Interviewer: The target is the plasmid stabilization system protein from Methylobacteriaceae: MKLEISRRAARRLHEIADYIHRENPSAALHVQRTIRAAFALLATYPDAGRVVRPKLRRFVVPRLPYLIYYTVDETIDAVIIVTIRHAAQRRQN

The starting nanobody, numbered sequentially along its chain: QLQLVESGGGLVQAGGSMRLSCAASRNYDYYIMGWHRQAPGKQRELVAKITPSSTNYADSVKGRFTISRDNTKNTVYLQMNSLKVEDTAVYYCAATSFYTDDSYWGQGTQVTVSS

Designer: All structures and binding effects here come from computational prediction, not laboratory measurement.

Interviewer: Does the F98W mutation tend to improve or spoil binding?

Designer: It's predicted to improve it, and becomes the current lead. In the binder's CDR3, Phe98 rests against the target's Ala17, His21, Ala28 and Gln32. Tryptophan also reaches Ile20 and Val31, so its larger ring probably fills this helical surface better. New hydrogen bonds join its backbone to target Arg36, and binder Tyr99 to the backbone of target Ala17.

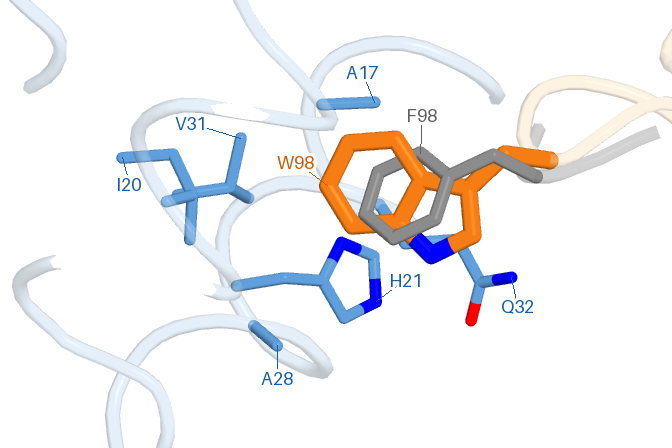
F98W, with the old side chain gray, the new one orange, and target residues including Ile20, His21 and Val31 blue. Throughout, dashed lines are the polar contacts of just the one model drawn; some don't hold up in repeat predictions, and the text doesn't count them.

Interviewer: Any binding benefit from I32Q+S53K+W98L?

Designer: None. It's a large predicted liability, with no reliable placement on the target. Leucine offers less surface than the binder's Trp98, and lysine replaces CDR2's Ser53, which hydrogen-bonds to target Asp18. CDR1's Ile32 only grazes target His14, but any of these mutations could contribute.

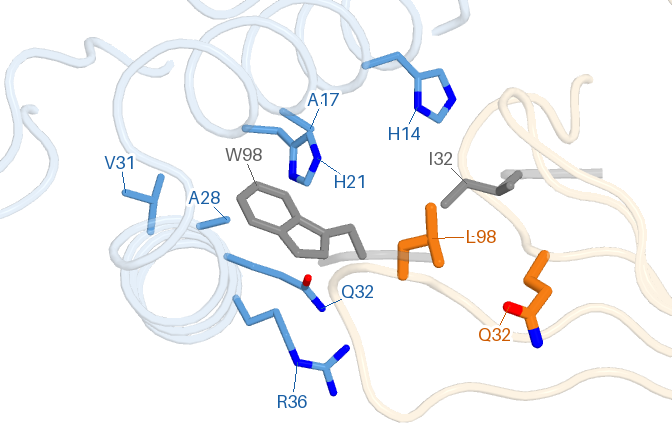
W98L and I32Q, with target His14, Ala17, His21 and Val31.

Interviewer: Does N27Y+Y99D+D101W hold onto the target as well as the current lead?

Designer: No, it's predicted to hold far less well, and no convincing complex emerges. Aspartate puts a charge where binder Tyr99 meets the target's nonpolar Leu13, Ile35 and Phe39, which is probably costly. D101W also removes the acid that pairs with target Arg36, while CDR1's Asn27 has little contact to lose.

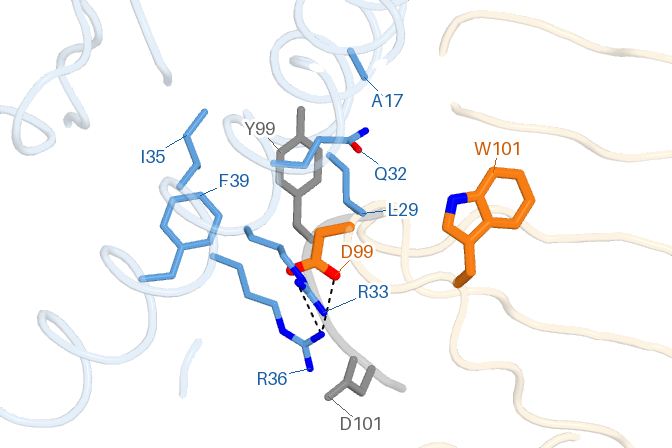
Y99D and D101W, with target Ile35, Arg36 and Phe39.

Interviewer: Does T100I tend to help or spoil binding?

Designer: It's expected to spoil it. The backbone of CDR3's Thr100 hydrogen-bonds to target Arg36. Isoleucine leans on target Leu3 instead, and binder Asp101 loses its salt bridge to Arg36. The new nonpolar contact apparently doesn't repay the lost polar ones.

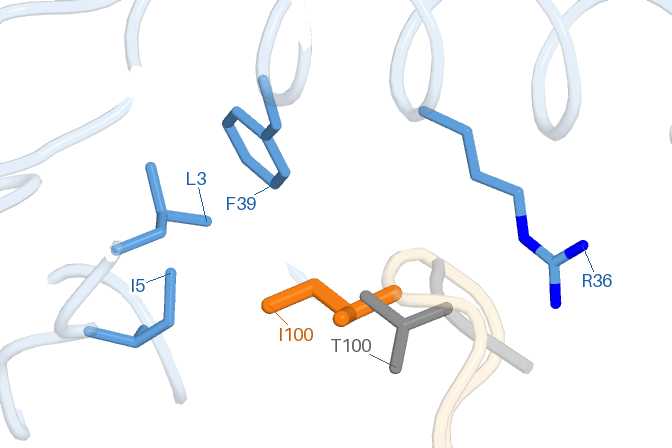
T100I, with target Leu3, Ile5, Arg36 and Phe39.

Interviewer: Any gain from T51M?

Designer: None. It's a major liability in the prediction, leaving the binding position uncertain. Thr51 in CDR2 sits against target His14, and the longer methionine may simply not fit there.

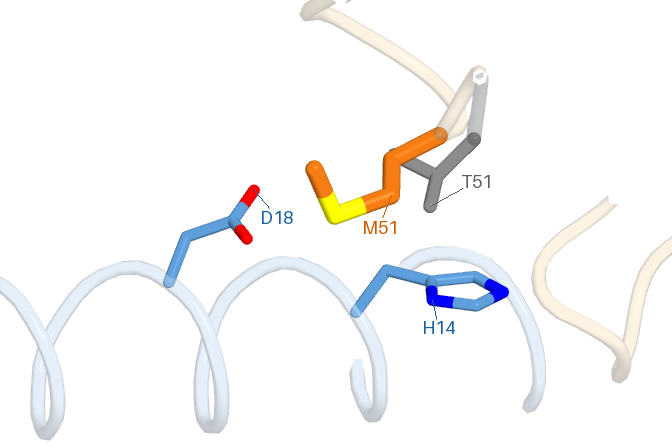
T51M laid onto the current lead's pose, with target His14 and Asp18.

Interviewer: Does S54K+W98Y+Y99I still hold on as well?

Designer: No, its modelled hold is far weaker, with no dependable pose. The binder's Trp98 and Tyr99 both shrink, and isoleucine has no hydroxyl to bond with the backbone of target Leu13 and Ala17. That seems a likelier cause than replacing CDR2's Ser54, which just skims target Asp18, though this round can't separate them.

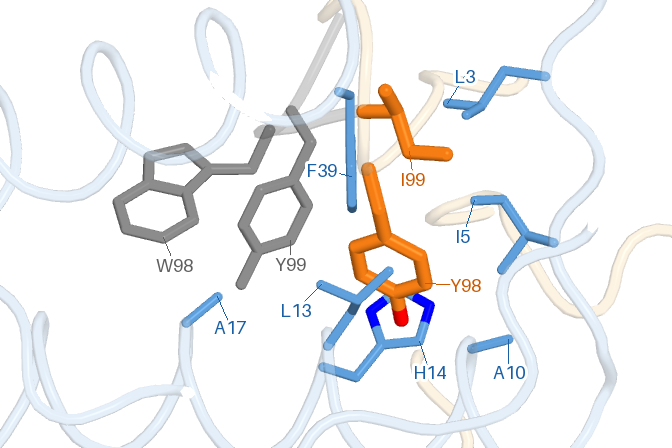
W98Y and Y99I laid onto the current lead's pose, with target Leu13, Ala17 and Phe39.

Interviewer: Is D29Q likely to improve binding or spoil it?

Designer: The prediction is that it spoils it. Asp29 in CDR1 forms a salt bridge with target Arg7. Neutral glutamine keeps the backbone hydrogen bond to target His14 but loses that bridge, which suggests the charge itself is useful.

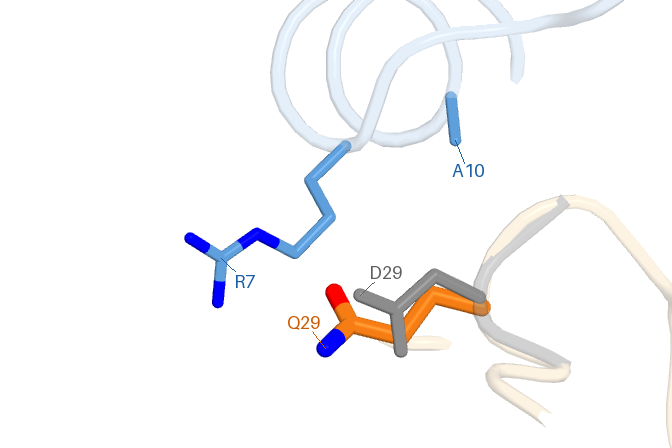
D29Q, with target Arg7 and Ala10.

Interviewer: Any binding benefit from Y30A+Y99F+D101G?

Designer: None, it's a predicted liability. CDR1's Tyr30 lies against target Ile5 and Leu13, with a backbone hydrogen bond to His14; alanine retains only Ile5. Binder Phe99 still meets nonpolar residues but lacks tyrosine's hydrogen bonds, and Gly101 can't form a salt bridge with target Arg36. Binder Trp98 also slips off target His21, so there are several possible causes.

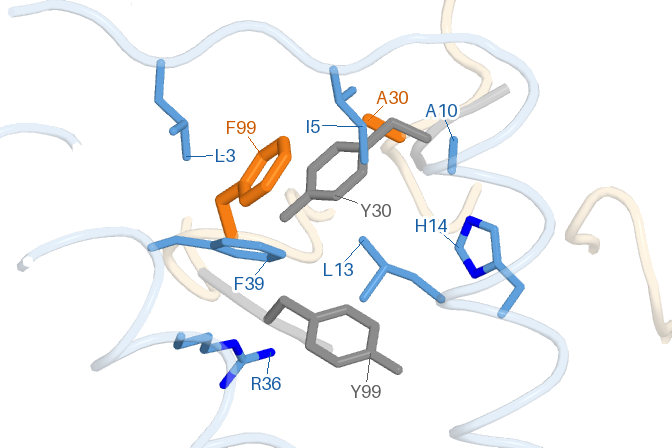
Y99F and Y30A, with target Ile5, Leu13, His14 and Phe39.

Interviewer: Does I32R+T51Y+Y99W keep the current lead's hold?

Designer: No, it's expected to hold much less well, and its placement is unresolved. Binder positions 32 and 51 both gain bulk near target His14, while Trp99 lacks the hydroxyl that bonds to the target's backbone. Crowding is plausible, and would fit the result for T51M.

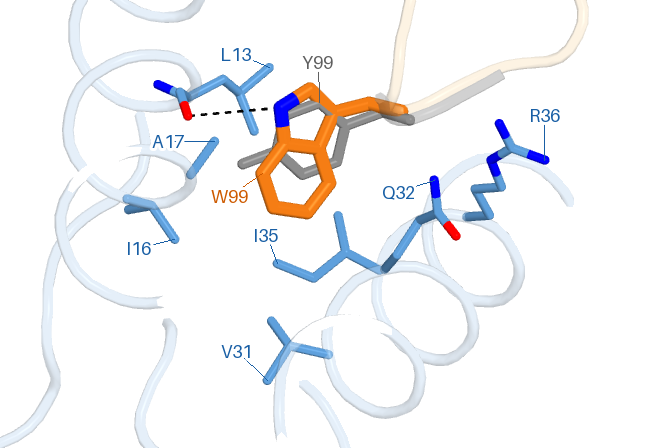
Y99W, with target Leu13, Ala17 and Ile35.

Interviewer: Does T51S+W98F+Y99F tend to improve or spoil binding?

Designer: It tends to spoil it in the prediction. Binder Ser51 only brushes target His14, Phe98 gives up target Ile20 and Val31, and Phe99 loses the hydrogen bonds to the target's backbone. Binder Tyr30 picks up target Ala10, but together these conservative trims seem to cost more than that adds.

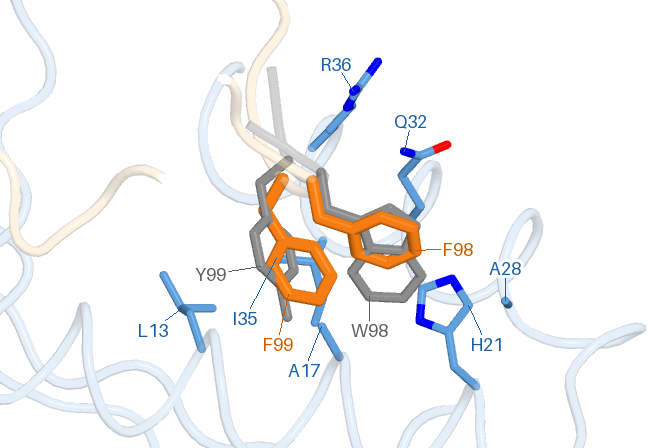
Y99F and W98F, with target Leu13, Ala17, His21 and Gln32.

Interviewer: Any benefit from S53I+S54N+D101E?

Designer: Yes, a predicted benefit, and these join Trp98 in the current lead. Binder position 53 trades its hydrogen bond to target Asp18 for packing against Arg11, His14 and Glu15. Even charged side chains have carbon stretches that isoleucine can lie along, which may explain the gain, though no mutation is isolated. Binder Asn54, like serine, hardly meets target Asp18. Meanwhile, binder Glu101 loses the salt bridge to target Arg36, and binder Tyr99 its bond to target Ala17.

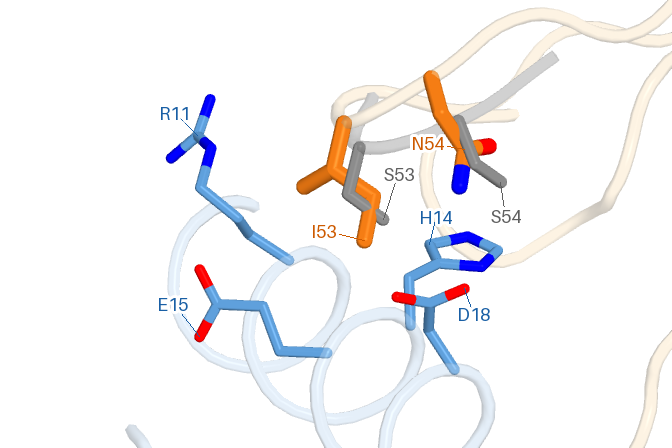
S53I and S54N, with target Arg11, His14, Glu15 and Asp18.

Interviewer: Does Y30A+I53T+T96D hold on as well as that new lead?

Designer: No, its computed hold is far weaker. Binder Ala30 loses target Leu13 and His14, while Thr53 keeps target His14 and bonds to Asp18. CDR3's position 96 has no stable contact before or after. That loop gains backbone bonds to target Arg36, but its Trp98 loses target Ala28, Val31 and the bond to Gln32. Removing the binder's ring at 30 may unsettle the wider interface.

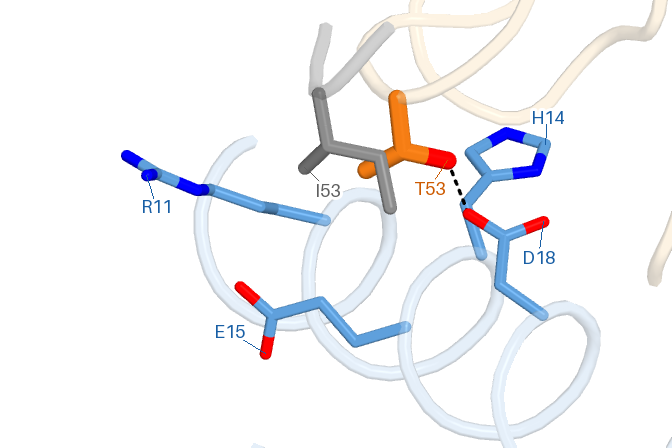
I53T, with target Arg11, His14, Glu15 and Asp18.

Interviewer: Would Y30M+Y31L+W98Y improve or spoil binding?

Designer: It's predicted to spoil it badly, with no trustworthy complex. Flexible methionine replaces the binder's ring against target Ile5 and Leu13, and tyrosine offers less surface than binder Trp98. Either could matter, as could changing CDR1's Tyr31, although it scarcely reaches target His14.

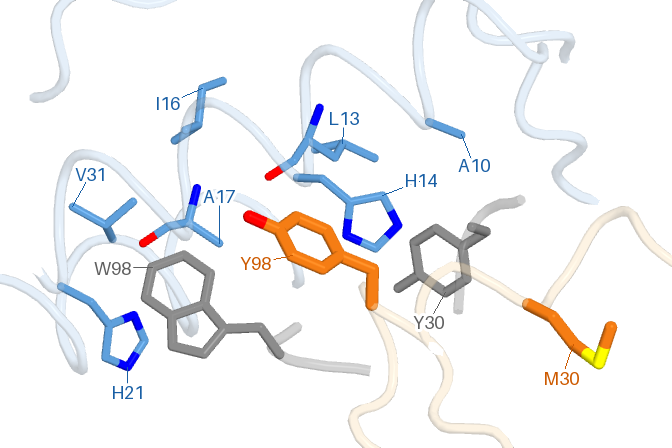
W98Y and Y30M laid onto the current lead's pose, with target Leu13, His14 and His21.

Interviewer: Any binding gain from Y30L+Y31K+Y99E?

Designer: None. It's a severe modelled liability, and the binder finds no clear position. Each mutation removes an aromatic ring, and glutamate brings a charge to where binder Tyr99 meets target Leu13 and Ile35. As with aspartate earlier, burying an acid there is probably unfavorable.

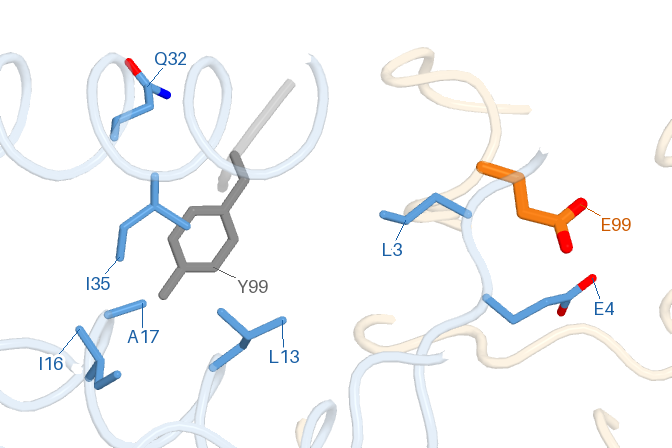
Y99E laid onto the current lead's pose, with target Leu13, Ala17 and Ile35.

Interviewer: Does D29E+I32R+I53R still grip the target as well?

Designer: No, the predicted grip is far poorer, without a credible pose. Glutamate lengthens the acid that pairs with target Arg7. Binder Arg32 adds bulk near target His14, and binder Arg53 would bring positive charge beside target Arg11, though also near Glu15. Crowding or repulsion is possible, but there are no reliable new contacts to tell.

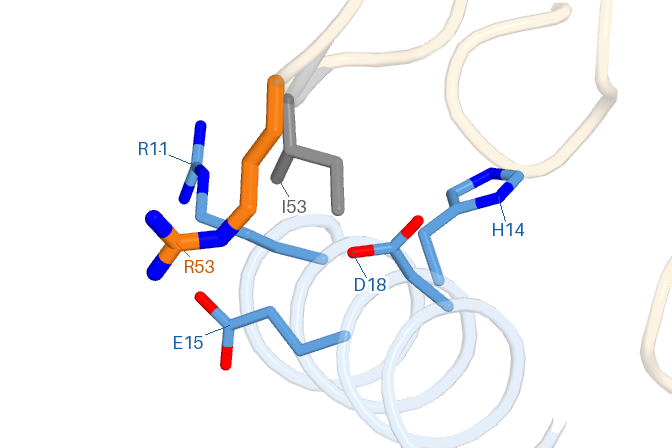
I53R laid onto the current lead's pose, with target Arg11, His14, Glu15 and Asp18.

Interviewer: Does Y30M+I53Q+W98T tend to help or hurt binding?

Designer: It's expected to hurt greatly, and the bound arrangement is uncertain. Packing residues change in every binding loop. Threonine in particular seems too small to span the target's Ala17, His21 and Val31 as binder Trp98 does, though its share of the loss is unknown.

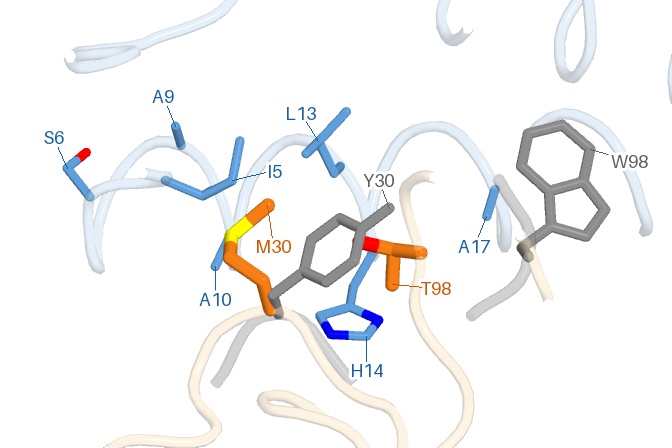
W98T and Y30M laid onto the current lead's pose, with target Ile5, Leu13 and Ala17.

Interviewer: Any benefit from Y30A+I53T+E101D?

Designer: None, it's a large predicted liability. Binder Thr53 hydrogen-bonds to target Asp18, and binder Asp101 restores the salt bridge to target Arg36. But binder Ala30 again keeps only target Ile5. The polar gains apparently can't make up for the missing ring.

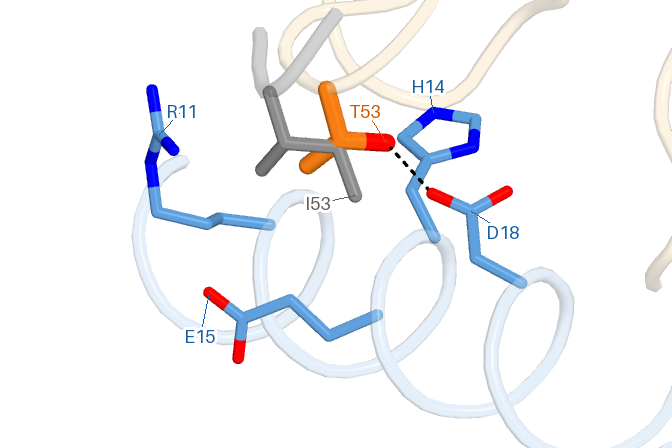
I53T, with target Arg11, His14, Glu15 and Asp18.

Interviewer: Does Y30F+I53T+E101D hold on as well as the current lead?

Designer: Yes, and even better in the prediction, so it takes over as the current lead. Binder Phe30 keeps tyrosine's contacts with target Ile5, Leu13 and His14. Binder Thr53 gives up target Arg11 and Glu15, but touches His14 and bonds to Asp18. Target Arg36 regains its salt bridge with binder Asp101, plus bonds to the backbone of Trp98 and Thr100, and binder Tyr99 again bonds to target Ala17.

Only position 30 differs from the previous round, so phenylalanine is clearly favored over alanine. Whether it beats tyrosine isn't isolated.

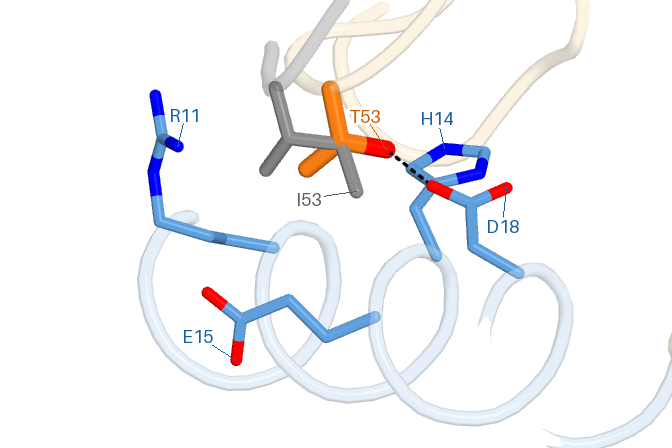
I53T, with target Arg11, His14, Glu15 and Asp18.

Interviewer: Does F30A+N54S+S97A tend to improve or spoil binding?

Designer: It's predicted to spoil it badly. Binder Ala30 loses the packing on target Ile5 and Leu13, while binder positions 54 and 97 stay marginal. CDR3 shifts too: its Trp98 leaves target His21 and Ala28 for Leu13 and Ile35, and its Tyr99 reaches target Ile5 but loses the bond to Leu13. The loop may be sliding toward the space the ring leaves.

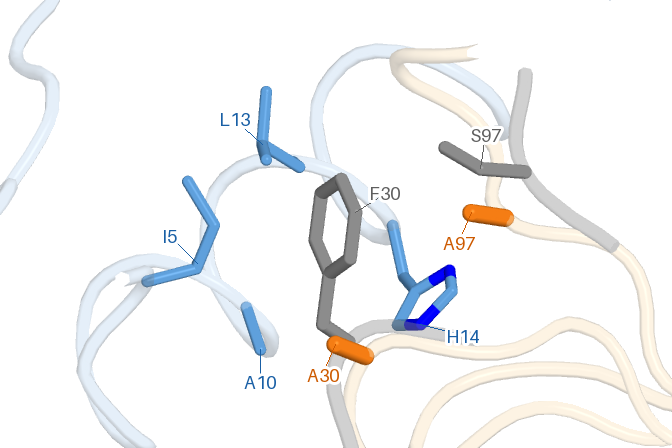
F30A and S97A, with target Ile5, Ala10, Leu13 and His14.

Interviewer: Which design ranks best overall?

Designer: The one carrying Y30F+S53T+S54N+F98W relative to the start. It ranks far above the starting design, with a confidently predicted interface: QLQLVESGGGLVQAGGSMRLSCAASRNYDFYIMGWHRQAPGKQRELVAKITPTNTNYADSVKGRFTISRDNTKNTVYLQMNSLKVEDTAVYYCAATSWYTDDSYWGQGTQVTVSS

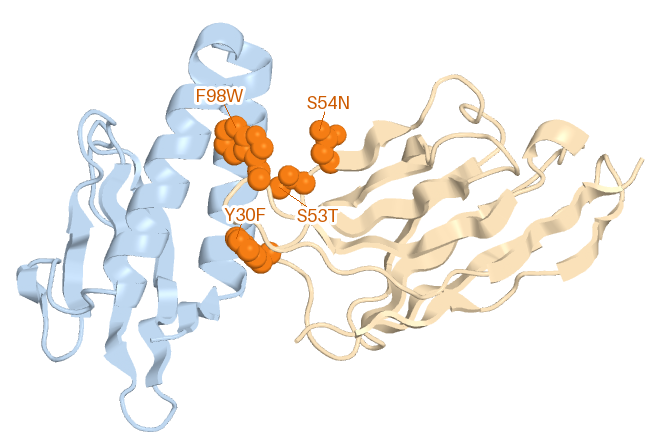
The whole final complex, with the target pale blue, the binder pale orange, and side chains that differ from the start as orange spheres.

Interviewer: What does this target want from a binder?

Designer: The predictions favor aromatic residues against its largely helical face. That means tryptophan at binder position 98, against target Ala17, His21, Ala28 and Val31; tyrosine at 99, meeting target Leu13, Ile35 and Phe39 while its hydroxyl bonds to the target's backbone; and phenylalanine or tyrosine at 30, covering target Ile5 and Leu13.

Around that core, they favor aspartate at binder position 29 for target Arg7. Aspartate at 101 suits target Arg36, although one lead manages without that bridge. In CDR2, compact Thr51 and Pro52 sit against target His14, and position 53 accommodates isoleucine or threonine, the latter also bonding to target Asp18.

On the binder, they argue against alanine at 30, bulk at 51, isoleucine at 100 and losing the charge at 29. Small residues at 98, acids at 99 and long polar or basic residues at 32 or 53 also look unfavorable, though that evidence comes only from combined mutations.